The target was the cell division protein ZapA from Minwuia.

Target sequence: MPHVTVSINGRDHVIGCGEGEEDRVRQLAAFVDKRATELVDGGMKVPDARLMMMTALMIADELATAYEELDAARAGGGSDGEANDGRAREIADRLEALAERMESFSSTG

Starting binder sequence: PHLLRKMLKKLLEVVRNHPLLKEKVERLLEKVEKFEEEMEEAIEEGEGEEYEEEFWRTFMEIKSLGREIRRLMA

Modelled complex:
């Protein structure tokens, strides 16, 4: 069984894989490394196990979103003219509420 | 660095022709910029746990809002 060494957040991991899958495993590890590094560069200074869990959740969310978009496309993608002003105001309220939460959090430090 | 800030800057381009949403995203960006600076300092001082939880929560909310904004503006 072939093995590849990959680097995730500056740490090497030896991973077994099928013959001919070494480059695919390297590519997948690079995607994981990019996500983990983005979290660390964004300020997450957590133990590796927690970082890997957060990275996995981040990737799982991206996958779930992609499945939702694919399902919408297969359902025959609709044009929406329905209540756009109402949706825009709902989104604006959520943006404002989040901004207020961020401001309140920062003041308590 | 500055992941949340980058996400919001991309959303500003999406809503550049929508005055209401643009205003709200700009305001959020200002608060996020301050939060990210304070988070970086707090983590260096060993006080980052609460910032890490809020970072994750905010990250997920911005992703959710981004999906809704892109669907609205499509």
């Amino acid at each position: 069984m072939p093995h590849v060494t990959v680097s995730i957040n500056g740490r090497d991991h030896v991973i077994g894989c099928g013959e001919g899958e070494e480059d695919r495993v390297r590519q997948l590890a690079a995607f994981v490394d990019k996500r983990a590094t983005e979290l660390v560069d964004g300020g997450m200074k957590v133990p590796d196990a927690r970082l890997m869990m957060m990275t996995a959740l981040m990737i799982a969310d991206e996958l779930a979103t992609a499945y939702e978009e694919l399902d919408a496309a297969r359902a025959g993608g609709g044009s929406d003219g329905e209540a756009n002003d109402g949706r825009a105001r709902e989104i604006a309220d959520r943006l404002e509420a989040l901004a207020e939460r961020m401001e309140s959090f920062s003041s308590t430090g | 660095p500055h992941l949340l800030r980058k996400m919001l800057k991309k959303l500003l381009e999406v809503v550049r022709n929508h005055p209401l949403l643009k205003e709200k995203v700009e305001r959020l960006l200002e608060k996020v910029e301050k939060f990210e600076e304070e988070m970086e300092e707090a983590i260096e001082e060993g006080e980052g746990e609460e910032y890490e939880e809020e970072f994750w929560r905010t990250f997920m909310e911005i992703k959710s809002l981004g999906r809704e904004i892109r669907r609205l503006m499509a």

All structures and binding effects described here came from computation, and none was tested by experiment.

## Candidate 1: E38S, T58L, K63R

We begin with E38S, T58L and K63R, which were predicted to leave binding about level with the reference, our best design at any point and here the starting one. In binder helix 2, serine gave up the hydrogen bond from E38 to target S106. In helix 3, L58 kept threonine's contacts with target L98 and M102, while R63 formed a salt bridge to target D61, which lysine had only grazed. Gain and loss may have cancelled, and nothing was kept.

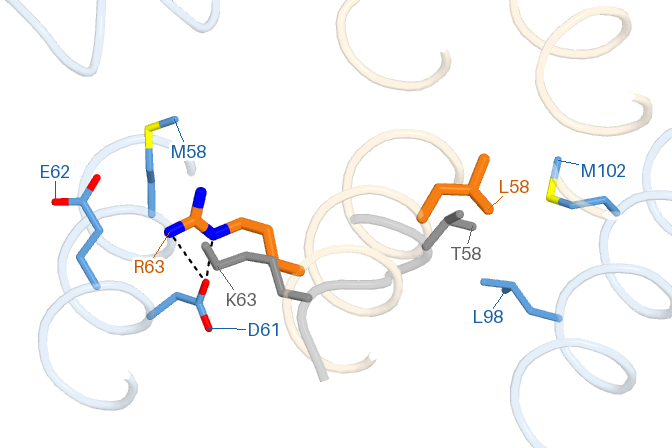
K63R and T58L near target D61, L98 and M102, with old side chains gray, new ones orange and target residues blue. Here and below, any dashes link polar atoms that lie close in one sampled model; the text follows the consensus of the predictions, so the two can differ.

## Candidate 2: P1N, K31Y, E52N

With P1N, K31Y and E52N, the design was expected to be a stronger binder. At the binder's N-terminus, asparagine made fuller contact with target D41. Y31, in helix 2, still lay against target A99 and E103, though without lysine's salt bridge. N52, in helix 3, stayed beside target M44 and V46 and added a hydrogen bond to the K45 backbone. A short polar side chain plausibly suited that loop, but we cannot divide the credit. All three substitutions entered the reference.

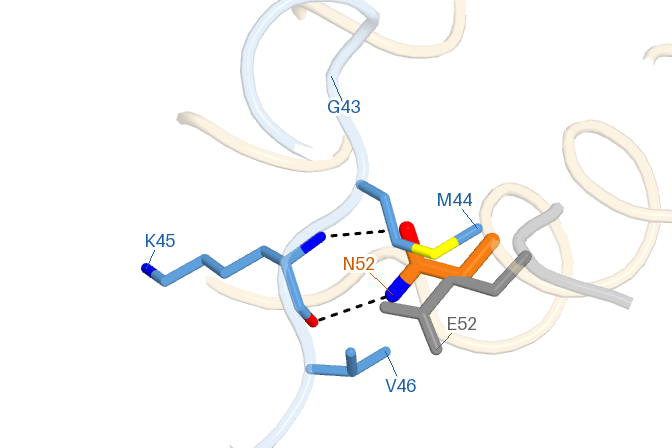
E52N beside target M44, K45 and V46.

## Candidate 3: L3M, E50H, E54G, S64D

Together, L3M, E50H, E54G and S64D were predicted to weaken binding. Methionine in binder helix 1 reached further, to target L39 and M58, and D64 turned a hydrogen bond with target R94 into a salt bridge. Elsewhere in helix 3, however, H50 hardly met target F105, and G54 lost both the salt bridge to target R101 and contact with M102 and F105. Those losses, along with glycine's tendency to loosen helices, may have outweighed the gains. The reference stood.

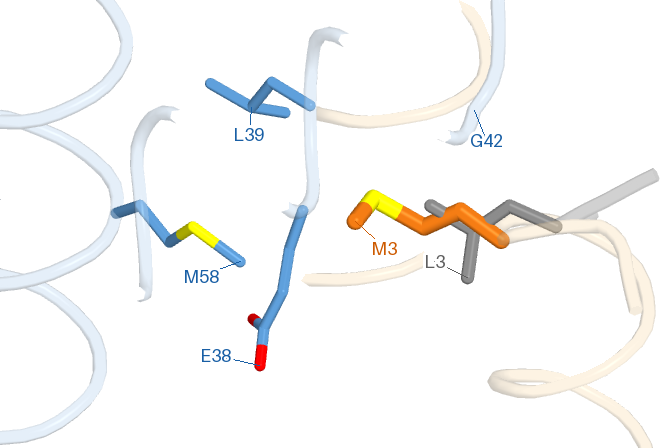
L3M near target E38, L39 and M58.

## Candidate 4: E68D

E68D alone made no appreciable difference to predicted binding. The shorter acid in binder helix 3 still touched target I91 and gained a salt bridge to R94, while the bridge from binder E49 to target R50 disappeared. Notice that a new charge pair did not guarantee progress. Glutamate stayed.

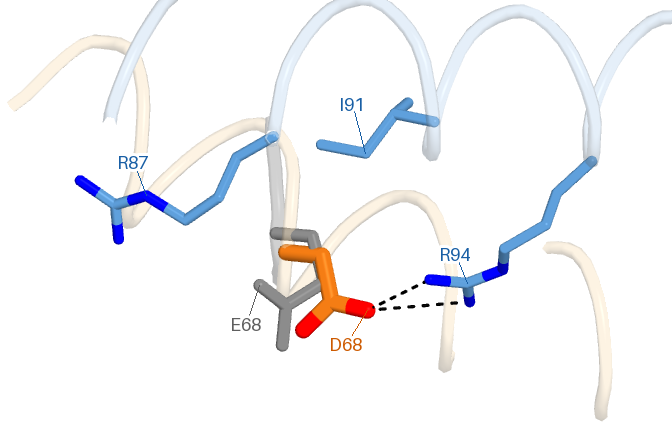
E68D with target R87, I91 and R94.

## Candidate 5: W56F

Next came W56F, which was predicted to strengthen binding. In binder helix 3, tryptophan had touched target L39, M44, M54, L57 and M58. Phenylalanine kept L39, M54 and L57, and nearby binder M60 now reached target M58. The smaller, wholly nonpolar ring may have fitted this hydrophobic patch more comfortably, letting its neighbors settle. Here the credit belonged to a single substitution, and F56 joined the reference.

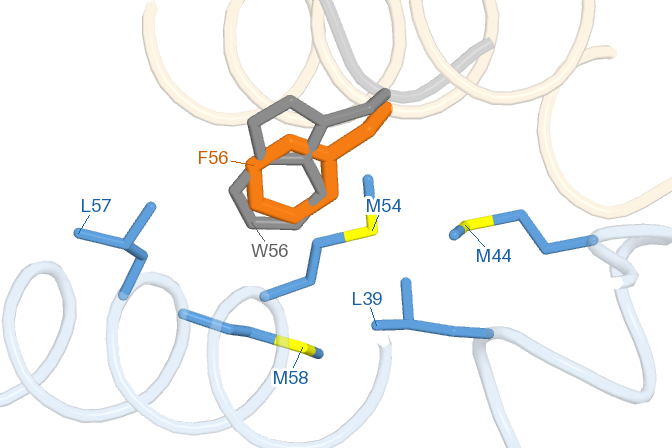
W56F among target L39, M44, M54, L57 and M58.

## Candidate 6: I43E

Predicted binding was essentially unchanged by I43E, in binder helix 2. You might expect glutamate to pair with target K45, but it simply rested against the lysine, as isoleucine had, without a salt bridge. The position seemed tolerant of either chemistry, and the reference kept I43.

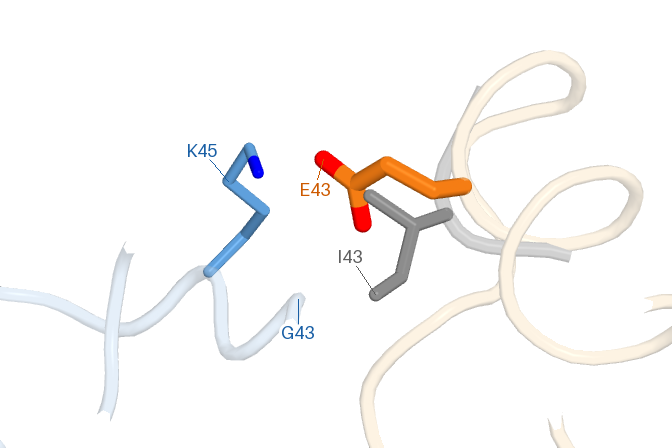
I43E near target G43 and K45.

## Candidate 7: I43E, E49D, K63R

The combination of I43E, E49D and K63R was expected to bind about as well as the reference. Binder E43 again lay against target K45. In helix 3, shortening E49 removed a marginal contact with target R50, while R63 preserved lysine's salt bridge to target E62 and also touched M58. These modest changes brought no evident net benefit, and none was retained.

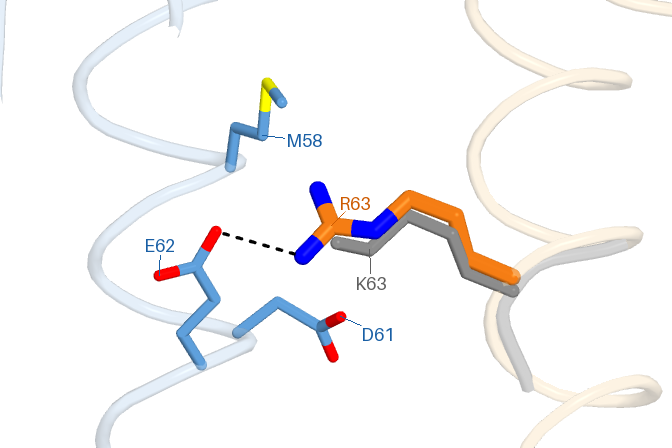
K63R with target M58, D61 and E62.

## Candidate 8: Y31K, E54M, F56W

The candidate carrying Y31K, E54M and F56W was expected to be a weaker binder. K31 restored the salt bridge to target E103. M54, in binder helix 3, touched target M102 and F105 but could not replace glutamate's bridge to R101. With tryptophan back at 56, binder M60 again lost target M58. Reversing the favorable W56F probably contributed, although the other substitutions may have too. We stayed with the reference.

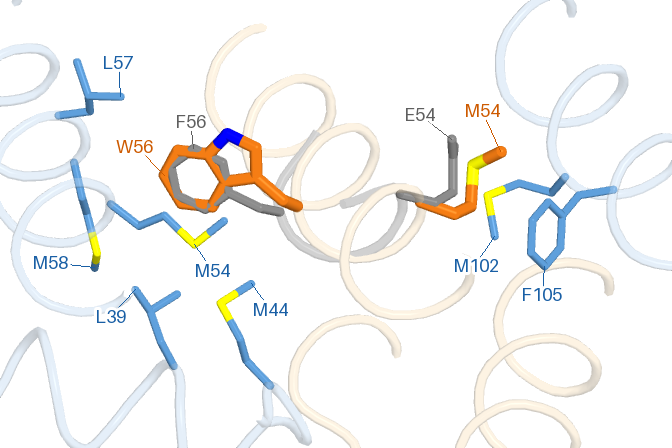
F56W and E54M near target L39, M54, L57, M102 and F105.

## Candidate 9: L3V, E49A, E61L, R67Y

Combining L3V, E49A, E61L and R67Y was predicted to weaken binding. In binder helix 1, valine traded target E38 for D41 while keeping G42. In helix 3, A49 lost its faint contact with target R50. L61 still met target L98, and Y67 lay against target T65 and E69, but the old salt bridges from these positions, to R101 and D61 respectively, were gone. Removing complementary charges was a plausible cause, and the set was dropped.

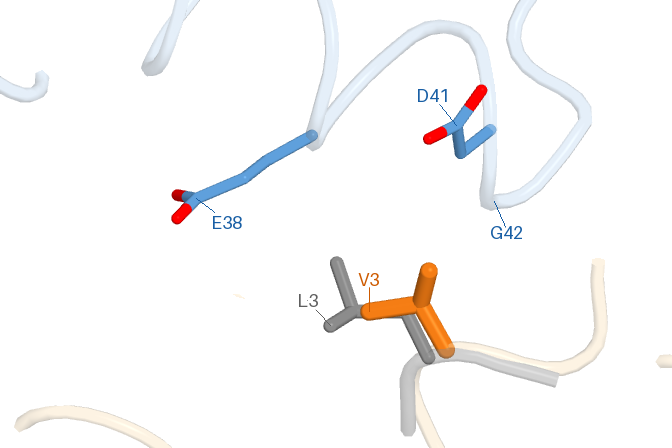
L3V near target E38, D41 and G42.

## Candidate 10: Y51L

A weaker binder was also the expectation for Y51L. Both residues, in binder helix 3, contacted target F105, so the partner alone did not explain the result. Tyrosine's broad ring may have covered that phenylalanine better than an aliphatic side chain could. Binder E61 also switched its salt bridge from target R101 to R94. Y51 remained.

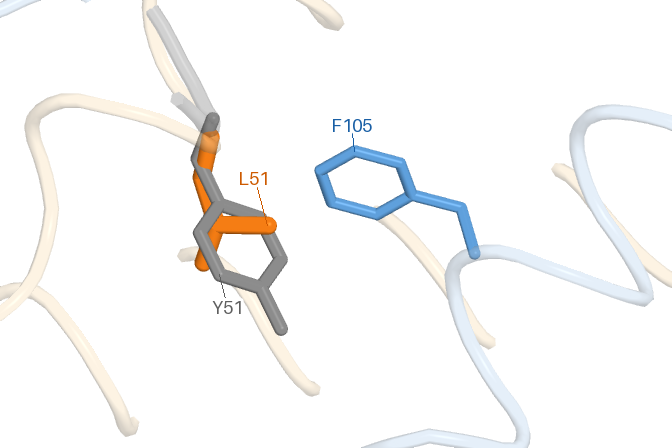
Y51L against target F105.

## Candidate 11: L65H

L65H was predicted to weaken binding greatly. This leucine in binder helix 3 had nestled against target R94 and L95. With histidine, the complex could not be modeled reliably, so we have no new contacts to interpret. A rigid, polar ring was probably a poor match for the nonpolar surface around target L95. The reference kept leucine.

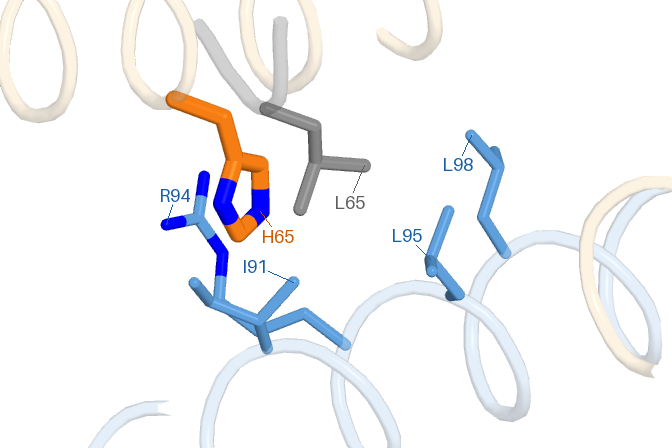
L65H near target R94 and L95, with the variant overlaid on the reference's pose.

## Candidate 12: L72F

For L72F, predicted binding stayed about the same. Near the end of binder helix 3, phenylalanine preserved leucine's contacts with target R87, A88 and I91 and extended to A83. This edge of the interface apparently had room for a larger hydrophobic group without rewarding it, and L72 stayed.

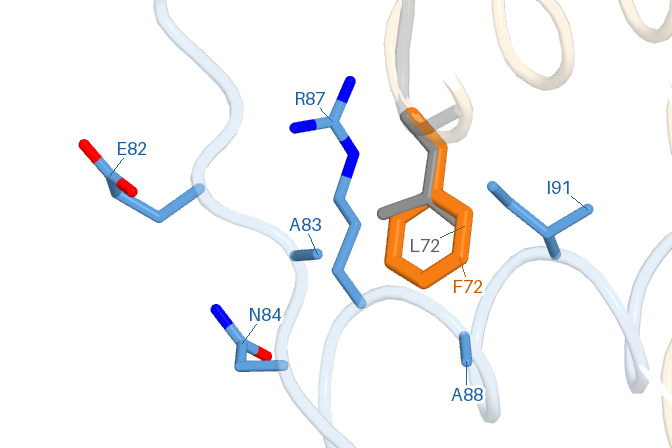
L72F beside target A83, R87, A88 and I91.

## Candidate 13: L28F, E38F, E61R, S64A

With L28F, E38F, E61R and S64A, the design was expected to be a much weaker binder. No dependable complex emerged, leaving only the old contacts to guide us. In binder helix 2, L28 had fitted against target L98 and A99, and E38 had hydrogen-bonded to S106. In helix 3, E61 had paired with target R101, and S64 with R94. Crowding at 28, repulsion between arginines and lost hydrogen bonds could each have contributed. All four were discarded.

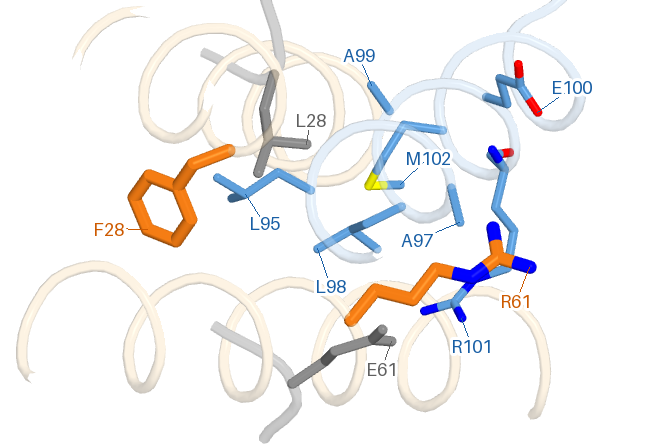
L28F and E61R near target L98, A99 and R101, with the variant overlaid on the reference's pose.

## Candidate 14: E38Q, Y51I, R57D

E38Q, Y51I and R57D were jointly predicted to weaken binding. Binder Q38 maintained the hydrogen bond to target S106. In helix 3, D57 removed a positive charge near target R101, yet scarcely reached the residue arginine had lain against. I51 still touched target F105, and binder E61 again moved from R101 to R94. The resemblance to Y51L suggested that losing the aromatic ring mattered, though it was not isolated here. The reference was unchanged.

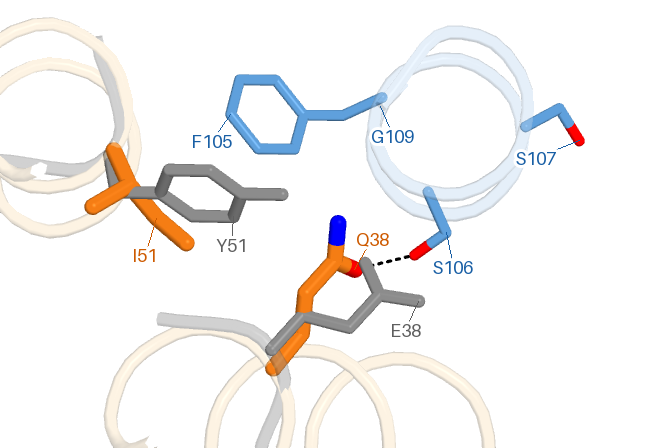
E38Q and Y51I near target F105 and S106.

## Candidate 15: R16E, E23R, N52S, K63R

Introducing R16E, E23R, N52S and K63R was predicted to strengthen binding. Binder positions 16, in a loop, and 23, in helix 2, had no persistent target contact before or after. S52 kept the hydrogen bond to the target K45 backbone, and its contacts shifted from V46 toward K45. R63 bridged to target D61 as well as E62 and touched M58, while binder E53 gained contact with target R50. K63R had already appeared in candidates with no net gain, so we cannot single it out. All four became part of the reference.

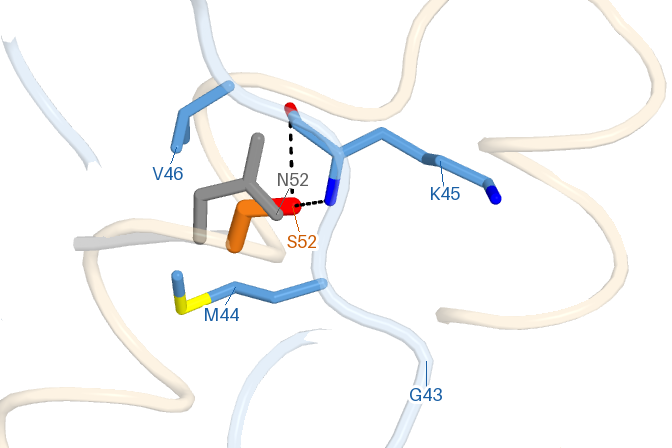
N52S beside target M44, K45 and V46.

## Candidate 16: L28S, F59M, R63K

A far weaker binder was expected from L28S, F59M and R63K, and its placement on the target was uncertain. Binder L28 had covered target L98 and A99, F59 in helix 3 had met target L39 and M58, and R63 had paired with D61 and E62. Lysine at 63 had been tolerated earlier, so suspicion fell on the hydrophobic positions, where serine offered little nonpolar surface and methionine lacked the ring. Nothing was carried forward.

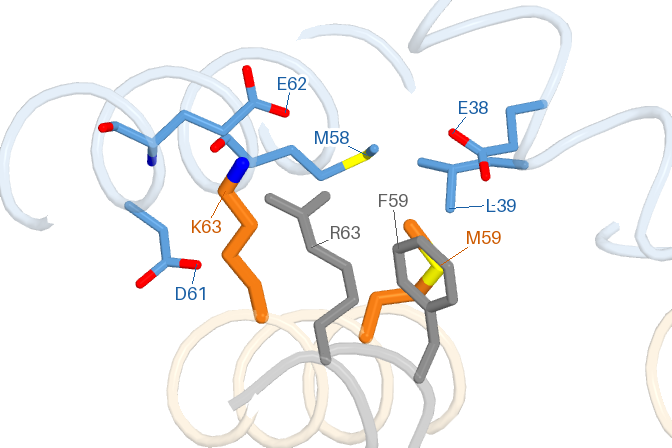
R63K and F59M near target L39, M58, D61 and E62, with the variant overlaid on the reference's pose.

## Candidate 17: E53A

On its own, E53A was predicted to weaken binding. Glutamate in binder helix 3 had lain along target R50 and formed a salt bridge with it, whereas alanine made no lasting target contact. Binder S52 also lost target M44, and binder E50 lost F105. The charge pair may therefore have steadied this end of the helix. E53 was kept.

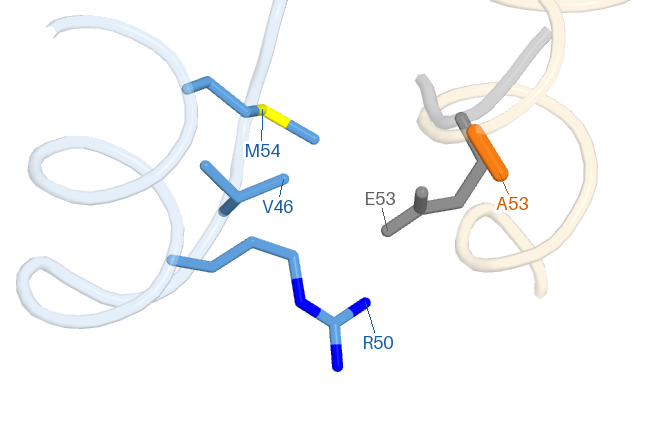
E53A near target V46, R50 and M54.

## What the predictions favored

The best design overall was candidate 15, which carried P1N, R16E, E23R, K31Y, E52S, W56F and K63R relative to the start. It was expected to be a much stronger binder than the starting design, and its interface was modeled with confidence.

Final binder sequence: NHLLRKMLKKLLEVVENHPLLKRKVERLLEYVEKFEEEMEEAIEEGEGEEYSEEFFRTFMEIRSLGREIRRLMA

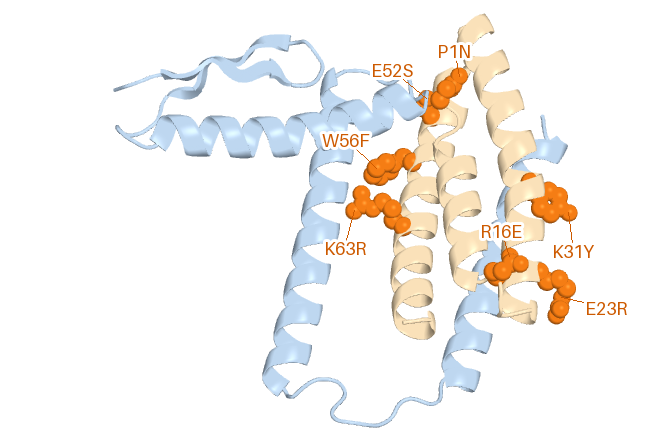
The final complex, with the target pale blue, the binder pale orange and side chains that differ from the start as orange spheres.

So what did this target want? The predictions favored hydrophobic coverage of two surfaces. Along the target helix from I91 to F105, binder L21, V25, L28, F35, Y51, L65, I69 and L72 supplied it, with the clearest evidence for leucine at 65 and an aromatic ring at 51. On the patch around target L39, M54, L57 and M58, binder F56, F59 and M60 did the job, and phenylalanine was preferred to tryptophan at 56.

Around those surfaces, the models favored complementary charges: binder E53 facing target R50, E54 and E61 facing R101, and R63 and R67 facing the acidic D61 and E62 region. Only E53 was tested alone. A small polar residue at binder position 52, able to hydrogen-bond to the target K45 backbone, featured in the improved designs.

The predictions argued against histidine at binder position 65, an aliphatic residue at 51 and alanine at 53. Replacing L28 or removing the acids at 54 and 61 also looked risky, though only in combination with other substitutions. Positions 43, 68 and 72 tolerated the changes tried, but an added contact or salt bridge was not enough by itself to strengthen predicted binding.